# Mutations in a minibinder against a Pseudomonas HPt domain

The target was a histidine-containing phosphotransfer (HPt) domain protein from Pseudomonas.

Target sequence: MSGLKLIDEAVLERLAAETSNAMLERMINMFVLEAQRRMDAMLGKLAEMDCHGVEDEAHTLKSNAATFGANQLSALARELELACKRLDKERVAQLLPETEETLQETLAVYRQRFNIKQSA

Starting binder sequence: MSKAKEIVEMLKEGYSEEEIFDAVEELAKENPFVKKNPFFIKTLVKLAALTDDEEMIEFIEEVLDEVLKFFENGPEGSKEEFEELLERISQ

Co-folded model of the target and the binder:
Amino acid sequence: MSGLKLIDEAVLERLAAETSNAMLERMINMFVLEAQRRMDAMLGKLAEMDCHGVEDEAHTLKSNAATFGANQLSALARELELACKRLDKERVAQLLPETEETLQETLAVYRQRFNIKQSA
Amino acid sequence: MSKAKEIVEMLKEGYSEEEIFDAVEELAKENPFVKKNPFFIKTLVKLAALTDDEEMIEFIEEVLDEVLKFFENGPEGSKEEFEELLERISQ
């Protein structure tokens, strides 16, 4: 496991302290849905041989994950974005499963700690 | 046009994160809530800049507008009243 935390609790604590637990929960709900959508889009765009599409989605996921303290996920998304910029298709194919695995671990922690609504 | 609305328009126009954060820093000089809670405001801006979900963008616009209006003309409002505002708009 890398030296990065899966989730930086201090980020979440600061957001709640500056606002409220209800507001943090609402923002986490939105992040969970968006992060899964970005991952699904990257898998679909790779299947379509669209490296630029994967790059764009990875860029968004990198920044959103960092915003909520999901530092391992953010680091993987950054590596993925850079591999796409280099057109390194072998590295992209290697990174996507790792990123998906880390995403699911990350979202499981959020779902355990917050009341996450089922989306339509 | 309010400063919150200007920042939201910058998001829609595709300004960079850095440009938007510079605008937030200028807002902090004049807004006591932004000055005290810069992490929350920057978080909302980041989410709005990076999502393509119109419903999320509209929610973030509403939150920014309501929060900044709440503190625009007063000293620090009641923490209780602020929390009630956040609960209403987080529904």

All structures and effects on binding were computed by prediction, and none was measured.

## Lys79Leu

As for Lys79Leu, the binder was predicted to bind worse than the parent sequence, meaning the best design so far. Lys79, in binder helix 6, had only grazed target Ala17. The mutant could not be placed reliably on the target, and so slight a contact did not explain the loss.

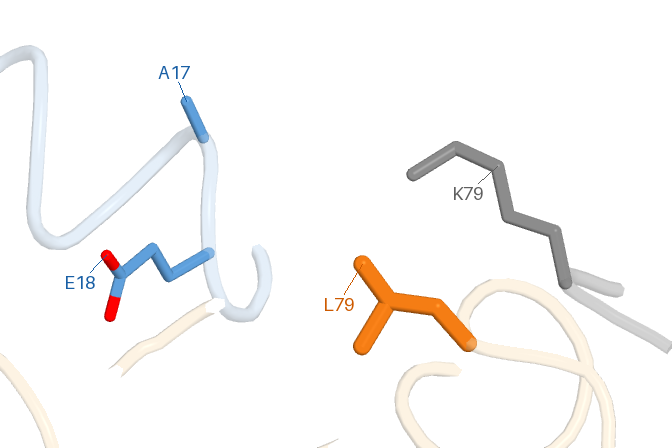
Lys79Leu is overlaid on the parent's pose near target Ala17 and Glu18, with the old side chain gray, the new one orange and target residues blue. Here and below, any dashes link polar atoms that lie close in one sampled model; the text counts only contacts that most of the models share.

## Asn37Arg, Phe39Asn and Leu44Arg

Under Asn37Arg, Phe39Asn and Leu44Arg, predicted affinity moved downward. The binder's loop residue Asn37 had touched target Glu18. In helix 4, Phe39 had covered target Val11, Arg14 and Leu15, and Leu44 had met Met27. No dependable pose emerged. Polar groups may have suited these largely greasy contacts poorly, though no mutation was isolated.

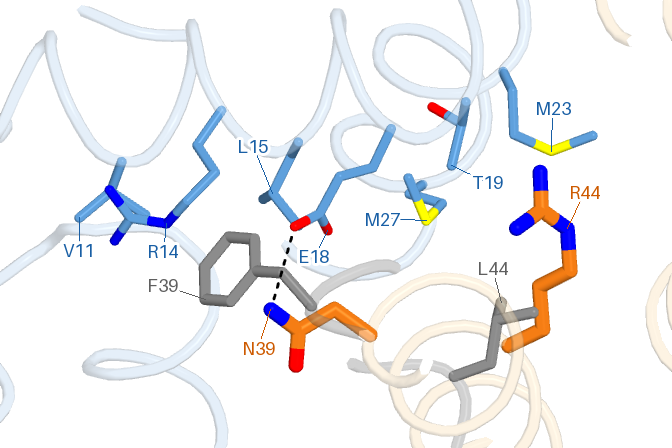
Phe39Asn and Leu44Arg are shown with target Val11, Arg14, Leu15 and Met27.

## Asn37His, Lys46Gln and Asp52Trp

The model indicated that Asn37His, Lys46Gln and Asp52Trp weakened the interface, leaving the pose uncertain. Binder Asn37 had rested against target Glu18, and Lys46 had brushed Thr67. Asp52, in a binder loop, had formed salt bridges with target Arg37 and Arg38. Neutral tryptophan cannot form these, which may have contributed.

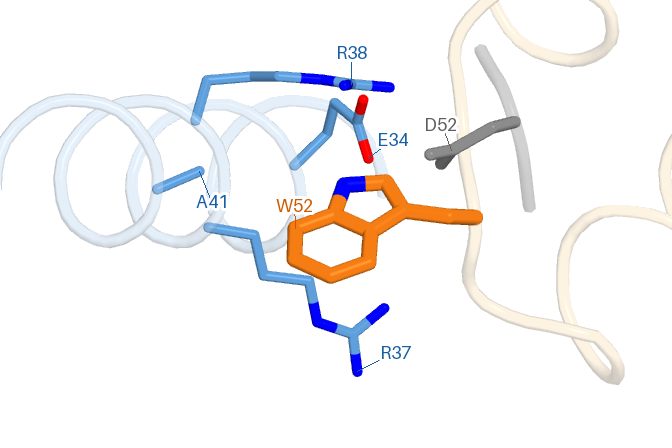
Asp52Trp is shown with target Glu34, Arg37 and Arg38.

## Phe33Ala, Glu83Ala and Ser90Pro

Relative to the parent sequence, Phe33Ala, Glu83Ala and Ser90Pro together were predicted to bind worse, with no trustworthy placement. Binder Phe33 and Glu83 had only skimmed target Glu18 and Thr19, respectively. Ser90 had touched target Met23 and made a backbone hydrogen bond with Arg26. Proline, which disrupts helices, could have distorted this end of helix 6.

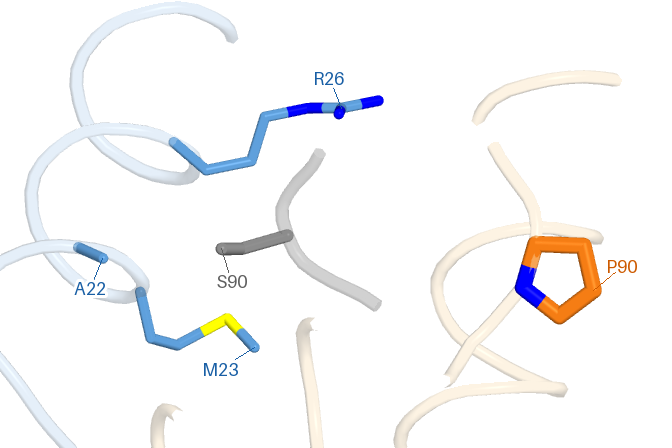
Ser90Pro is overlaid on the parent's pose beside target Ala22, Met23 and Arg26.

## Phe40Val and Gln91Leu

With Phe40Val and Gln91Leu, the binder ended up with weaker predicted binding and an unresolved pose. Phe40, in binder helix 4, had spanned target Glu18, Thr19, Met23 and Met27, while the terminal Gln91 had hardly reached Arg26. Valine, short and a poor helix former, was the likelier cause.

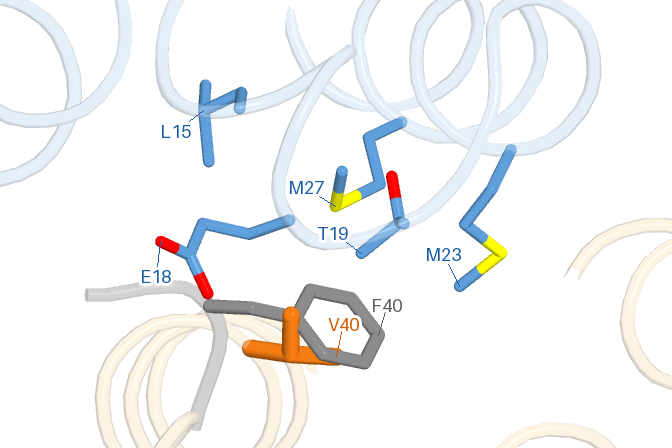
Phe40Val is shown with target Glu18, Thr19, Met23 and Met27.

## Leu47Lys and Asp52Leu

Under Leu47Lys and Asp52Leu, computed affinity fell and the placement became unreliable. Leu47, in binder helix 4, had leaned on target Phe68. The mutant put a charge at that hydrophobic contact and removed the charge that had paired with target Arg37 and Arg38. Either mismatch could have been costly.

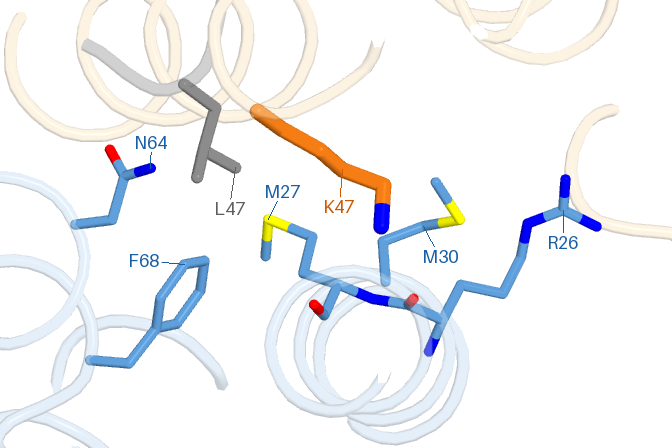
Leu47Lys is shown with target Met27, Met30 and Phe68.

## Leu86Val

The model suggested that Leu86Val weakened the interface, and it found no convincing pose. Leu86, in binder helix 6, had lain against target Thr19. Valine is also hydrophobic, so its shorter reach or lower helix preference probably mattered.

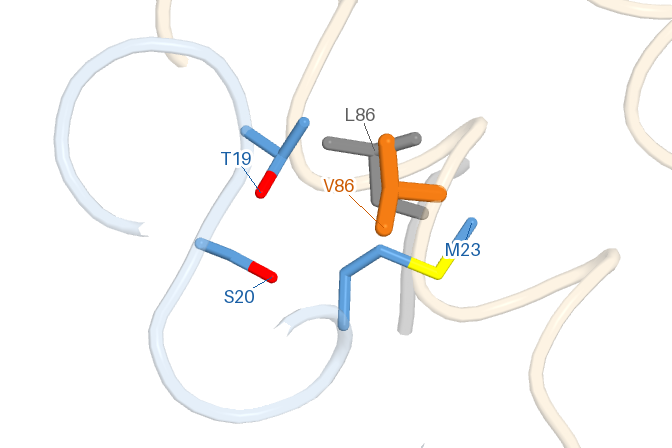
Leu86Val is shown with target Thr19, Ser20 and Met23.

## Phe59Glu

Relative to the parent sequence, Phe59Glu was predicted to bind better. Phe59, in binder helix 5, had contacted target Arg26 and Met30. Glutamate kept both contacts and added a salt bridge to Arg26, a plausible source of the gain. Binder Ile89 also gained a backbone hydrogen bond with that arginine, while Leu50 eased away from target Ser63. This mutant became the parent sequence.

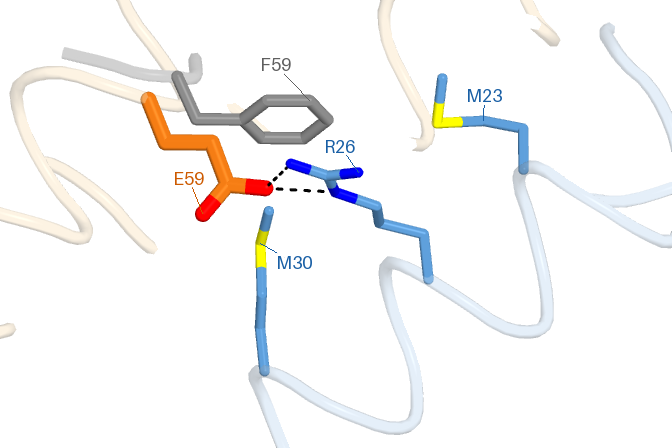
Phe59Glu is shown with target Met23, Arg26 and Met30.

## Phe40Leu, Leu50His and Met56Tyr

As for Phe40Leu, Leu50His and Met56Tyr, the binder was predicted to bind far worse. Binder Phe40 had covered target Glu18, Thr19, Met23 and Met27, Leu50 had loosely bordered Glu34, Thr60, Ser63 and Asn64, and Met56 had met Met30. With three changes and no reliable pose, the cause remained open.

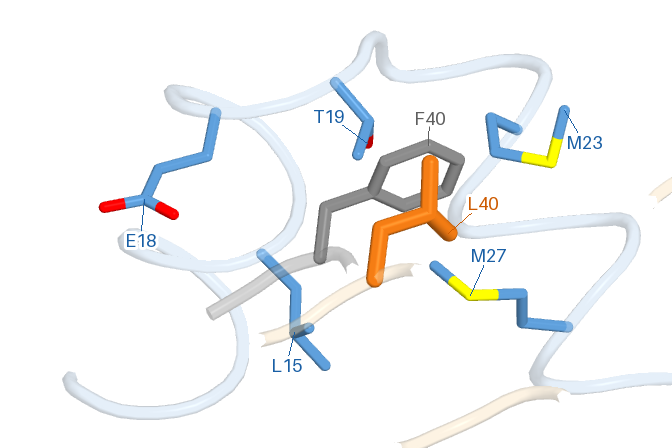
Phe40Leu is shown with target Glu18, Thr19, Met23 and Met27.

## Phe39Thr

Under Phe39Thr, predicted affinity dropped sharply and the pose became doubtful. The binder's ring had lain across target Val11, Arg14 and Leu15, with its backbone hydrogen-bonded to Glu18. Threonine offers much less nonpolar surface, and this parent apparently depended on that contact.

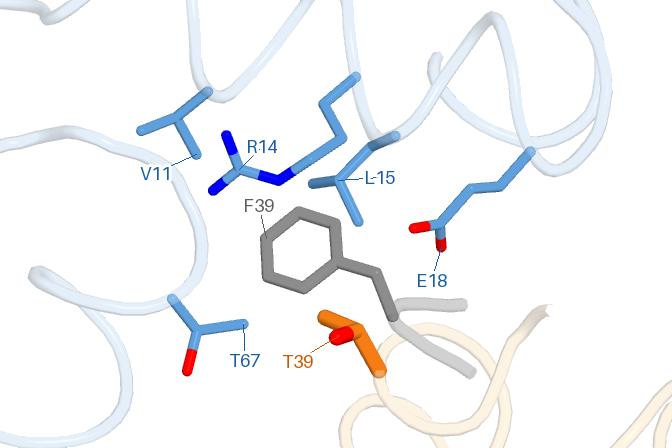
Phe39Thr is shown with target Val11, Arg14, Leu15 and Glu18.

## Asp52Tyr, Asp53Glu and Glu59Tyr

According to the model, Asp52Tyr, Asp53Glu and Glu59Tyr greatly weakened the interface, and no firm placement remained. The three original binder residues had formed salt bridges with target Arg38, Arg37 and Arg26, respectively. Removing two of these charges and shifting the third probably suited the arginines poorly.

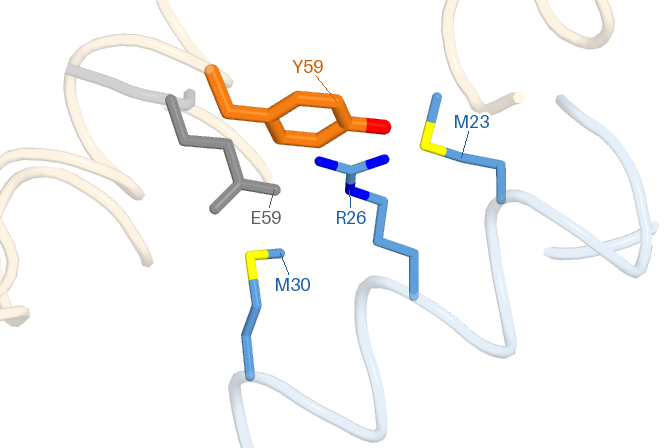
Glu59Tyr is shown with target Met23, Arg26 and Met30.

## Met56Arg

Relative to the parent sequence, Met56Arg was expected to bind far worse, and its pose was uncertain. Met56, in binder helix 5, had nestled against target Met30. Arginine brought a positive charge to that nonpolar contact and near target Arg37, and both effects were plausibly unfavorable.

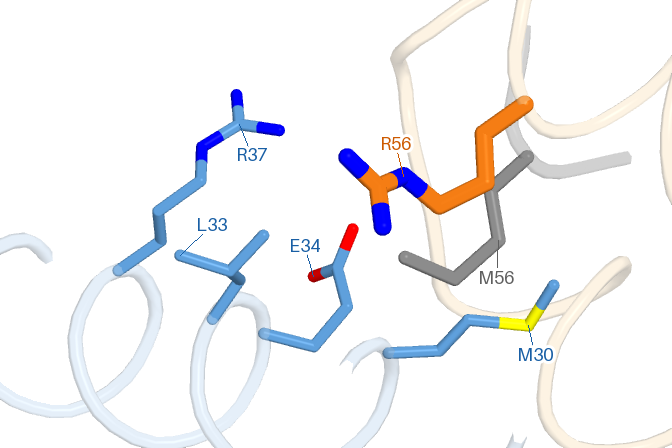
Met56Arg is shown with target Met30, Leu33, Glu34 and Arg37.

## Asn37Leu, Lys46Asn and Leu50Phe

With Asn37Leu, Lys46Asn and Leu50Phe, the binder ended up with about the same predicted binding. Binder Leu37 kept the contact with target Glu18. Where Lys46 and Leu50 had made only glancing contacts, Asn46 met target Ser63 and hydrogen-bonded to Asn64, and Phe50 reached target His59 and Thr60. However, binder Phe40 and Thr43 lost packing against target Glu18 and Leu15, respectively. Gains and losses seemed to cancel, and the parent sequence was retained.

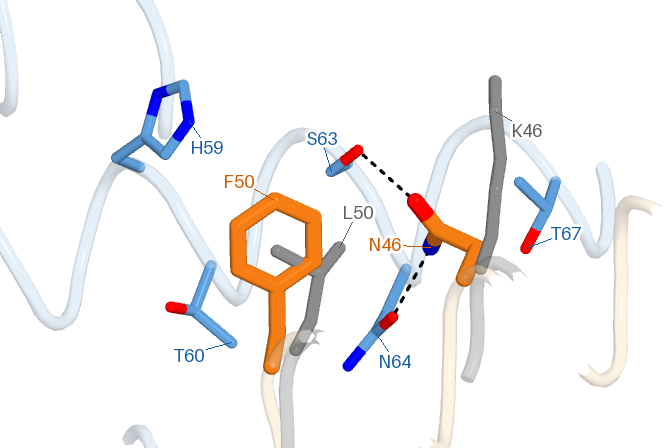
Leu50Phe and Lys46Asn are shown with target His59, Thr60, Ser63 and Asn64.

## Phe39Thr, Leu50Phe and Glu83Gln

Under Phe39Thr, Leu50Phe and Glu83Gln, predicted affinity moved upward. In binder helix 4, Phe50 replaced leucine's loose contacts by settling among target Phe31, Glu34, Ala35, Arg38, Thr60, Leu61 and Asn64, a pocket that appeared to suit a large ring. Binder Gln83 hydrogen-bonded to the backbone of target Thr19, where glutamate had made no lasting contact. Binder Lys46 gained hydrogen bonds with target Asn64 and Thr67, and Leu47 reached Met27.

Meanwhile, binder Thr39 only brushed target Leu15 and Glu18, Phe40 let go of Glu18, and Thr43 left Leu15. Phe39Thr had been very damaging alone, so the new contacts probably made the ring at 39 dispensable. All three mutations were carried forward.

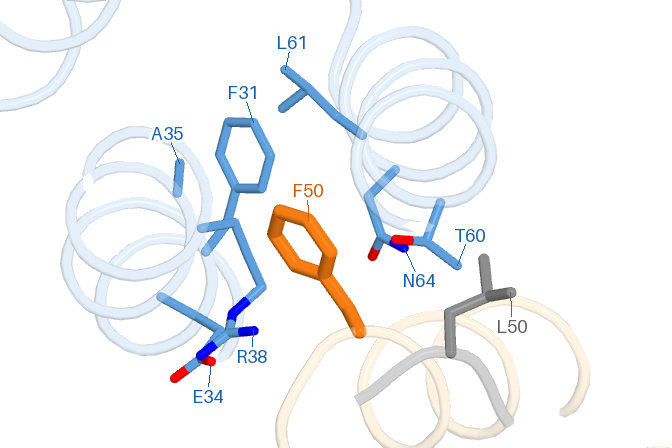
Leu50Phe is shown with target Phe31, Glu34, Ala35, Arg38, Thr60, Leu61 and Asn64.

## Phe40Leu, Glu59Phe and Glu87Asp

The model indicated that Phe40Leu, Glu59Phe and Glu87Asp strengthened the interface. Binder Leu40 kept the contacts with target Thr19, Met23 and Met27. Glu59 had by then lost its salt bridge and touched only target Met30, whereas the restored phenylalanine covered Arg26 too. In binder helix 6, Asp87 hydrogen-bonded to target Ser20, which the longer glutamate had merely approached.

Elsewhere, binder Thr39 gained a hydrogen bond to target Glu18 and Thr43 reached Met27, while Ile89 lost its bond with Arg26. No mutation could be credited alone, and all three entered the parent sequence.

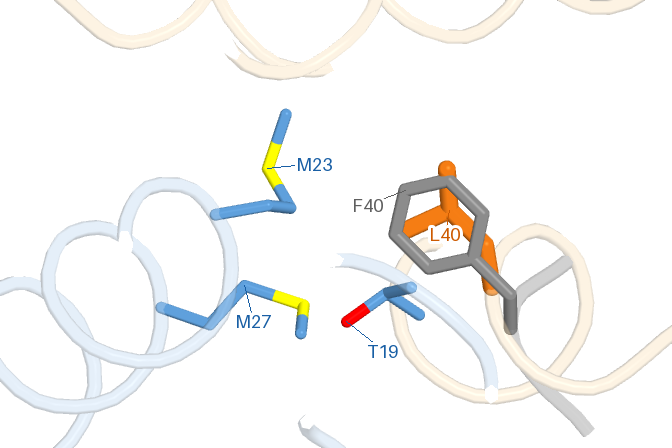
Phe40Leu is shown with target Thr19, Met23 and Met27.

## Phe33Arg and Ser90Ala

Relative to the parent sequence, Phe33Arg with Ser90Ala was predicted to bind better, and both were kept. Position 33, in binder helix 3, made no consistent target contact before or after. Ala90 preserved serine's contacts with target Ala22 and Met23 and its backbone hydrogen bond with Arg26, while binder Leu40 lost Met23. These contacts did not explain the gain, although alanine's preference for helices may have helped.

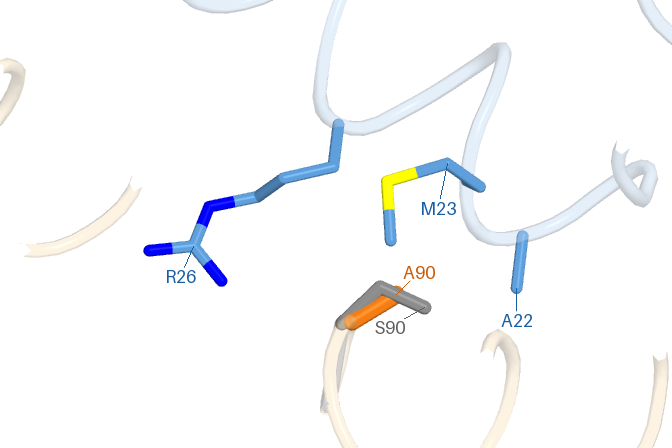
Ser90Ala is shown with target Ala22, Met23 and Arg26.

## Thr43Ala and Phe50Leu

As for Thr43Ala and Phe50Leu, the binder was predicted to bind worse, so neither was kept. Binder Thr43 had fitted against target Met27, Thr67 and Phe68, while alanine only grazed the first two. Leu50 stayed in the pocket but no longer reached target Ala35 or Leu61. Both smaller side chains probably left space unfilled.

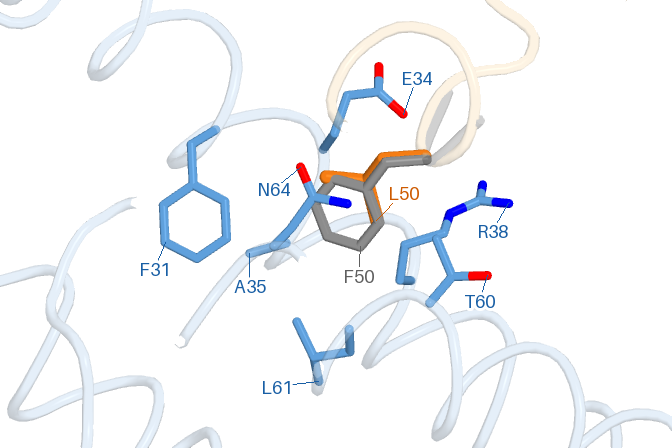
Phe50Leu is shown with target Phe31, Glu34, Ala35, Arg38, Thr60, Leu61 and Asn64.

## The final design and what the target favored

The best design carried Phe33Arg, Phe39Thr, Phe40Leu, Leu50Phe, Glu83Gln, Glu87Asp and Ser90Ala, with position 59 back at phenylalanine. It was predicted to bind far better than the starting binder, with a confidently modelled interface.

Final binder sequence: MSKAKEIVEMLKEGYSEEEIFDAVEELAKENPRVKKNPTLIKTLVKLAAFTDDEEMIEFIEEVLDEVLKFFENGPEGSKEEFQELLDRIAQ

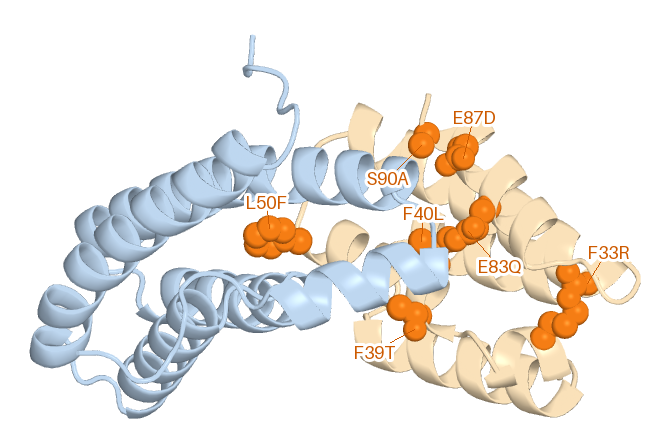
The final complex is shown with the target pale blue, the binder pale orange and the side chains that differ from the start as orange spheres.

The predictions favored a largely hydrophobic core built on binder helix 4. Phe50 filled the pocket by target Phe31, Ala35 and Leu61, while Leu40, Thr43 and Leu47 together covered target Met27, Met30 and Phe68. From helix 5, Met56 and Phe59 met target Met30. Position 59 could also take glutamate, paired with target Arg26 in an earlier parent. From helix 6, Leu86, Ile89 and Ala90 gathered around target Met23.

Around this core, the favored designs kept the acidic Asp52 and Asp53 opposite target Arg38 and Arg37. They also placed hydrogen-bonding side chains at the edges: Thr39 by target Glu18, Lys46 by Thr67, Gln83 by Thr19 and Asp87 by Ser20.

The predictions argued against arginine at binder position 56, valine at 86, and threonine at 39 without compensating contacts. Less certainly, because these changes came in groups, they disfavored positive charges at 44 and 47, loss of the acid at 52, valine at 40, proline at 90, and shrinking 43 and 50 together.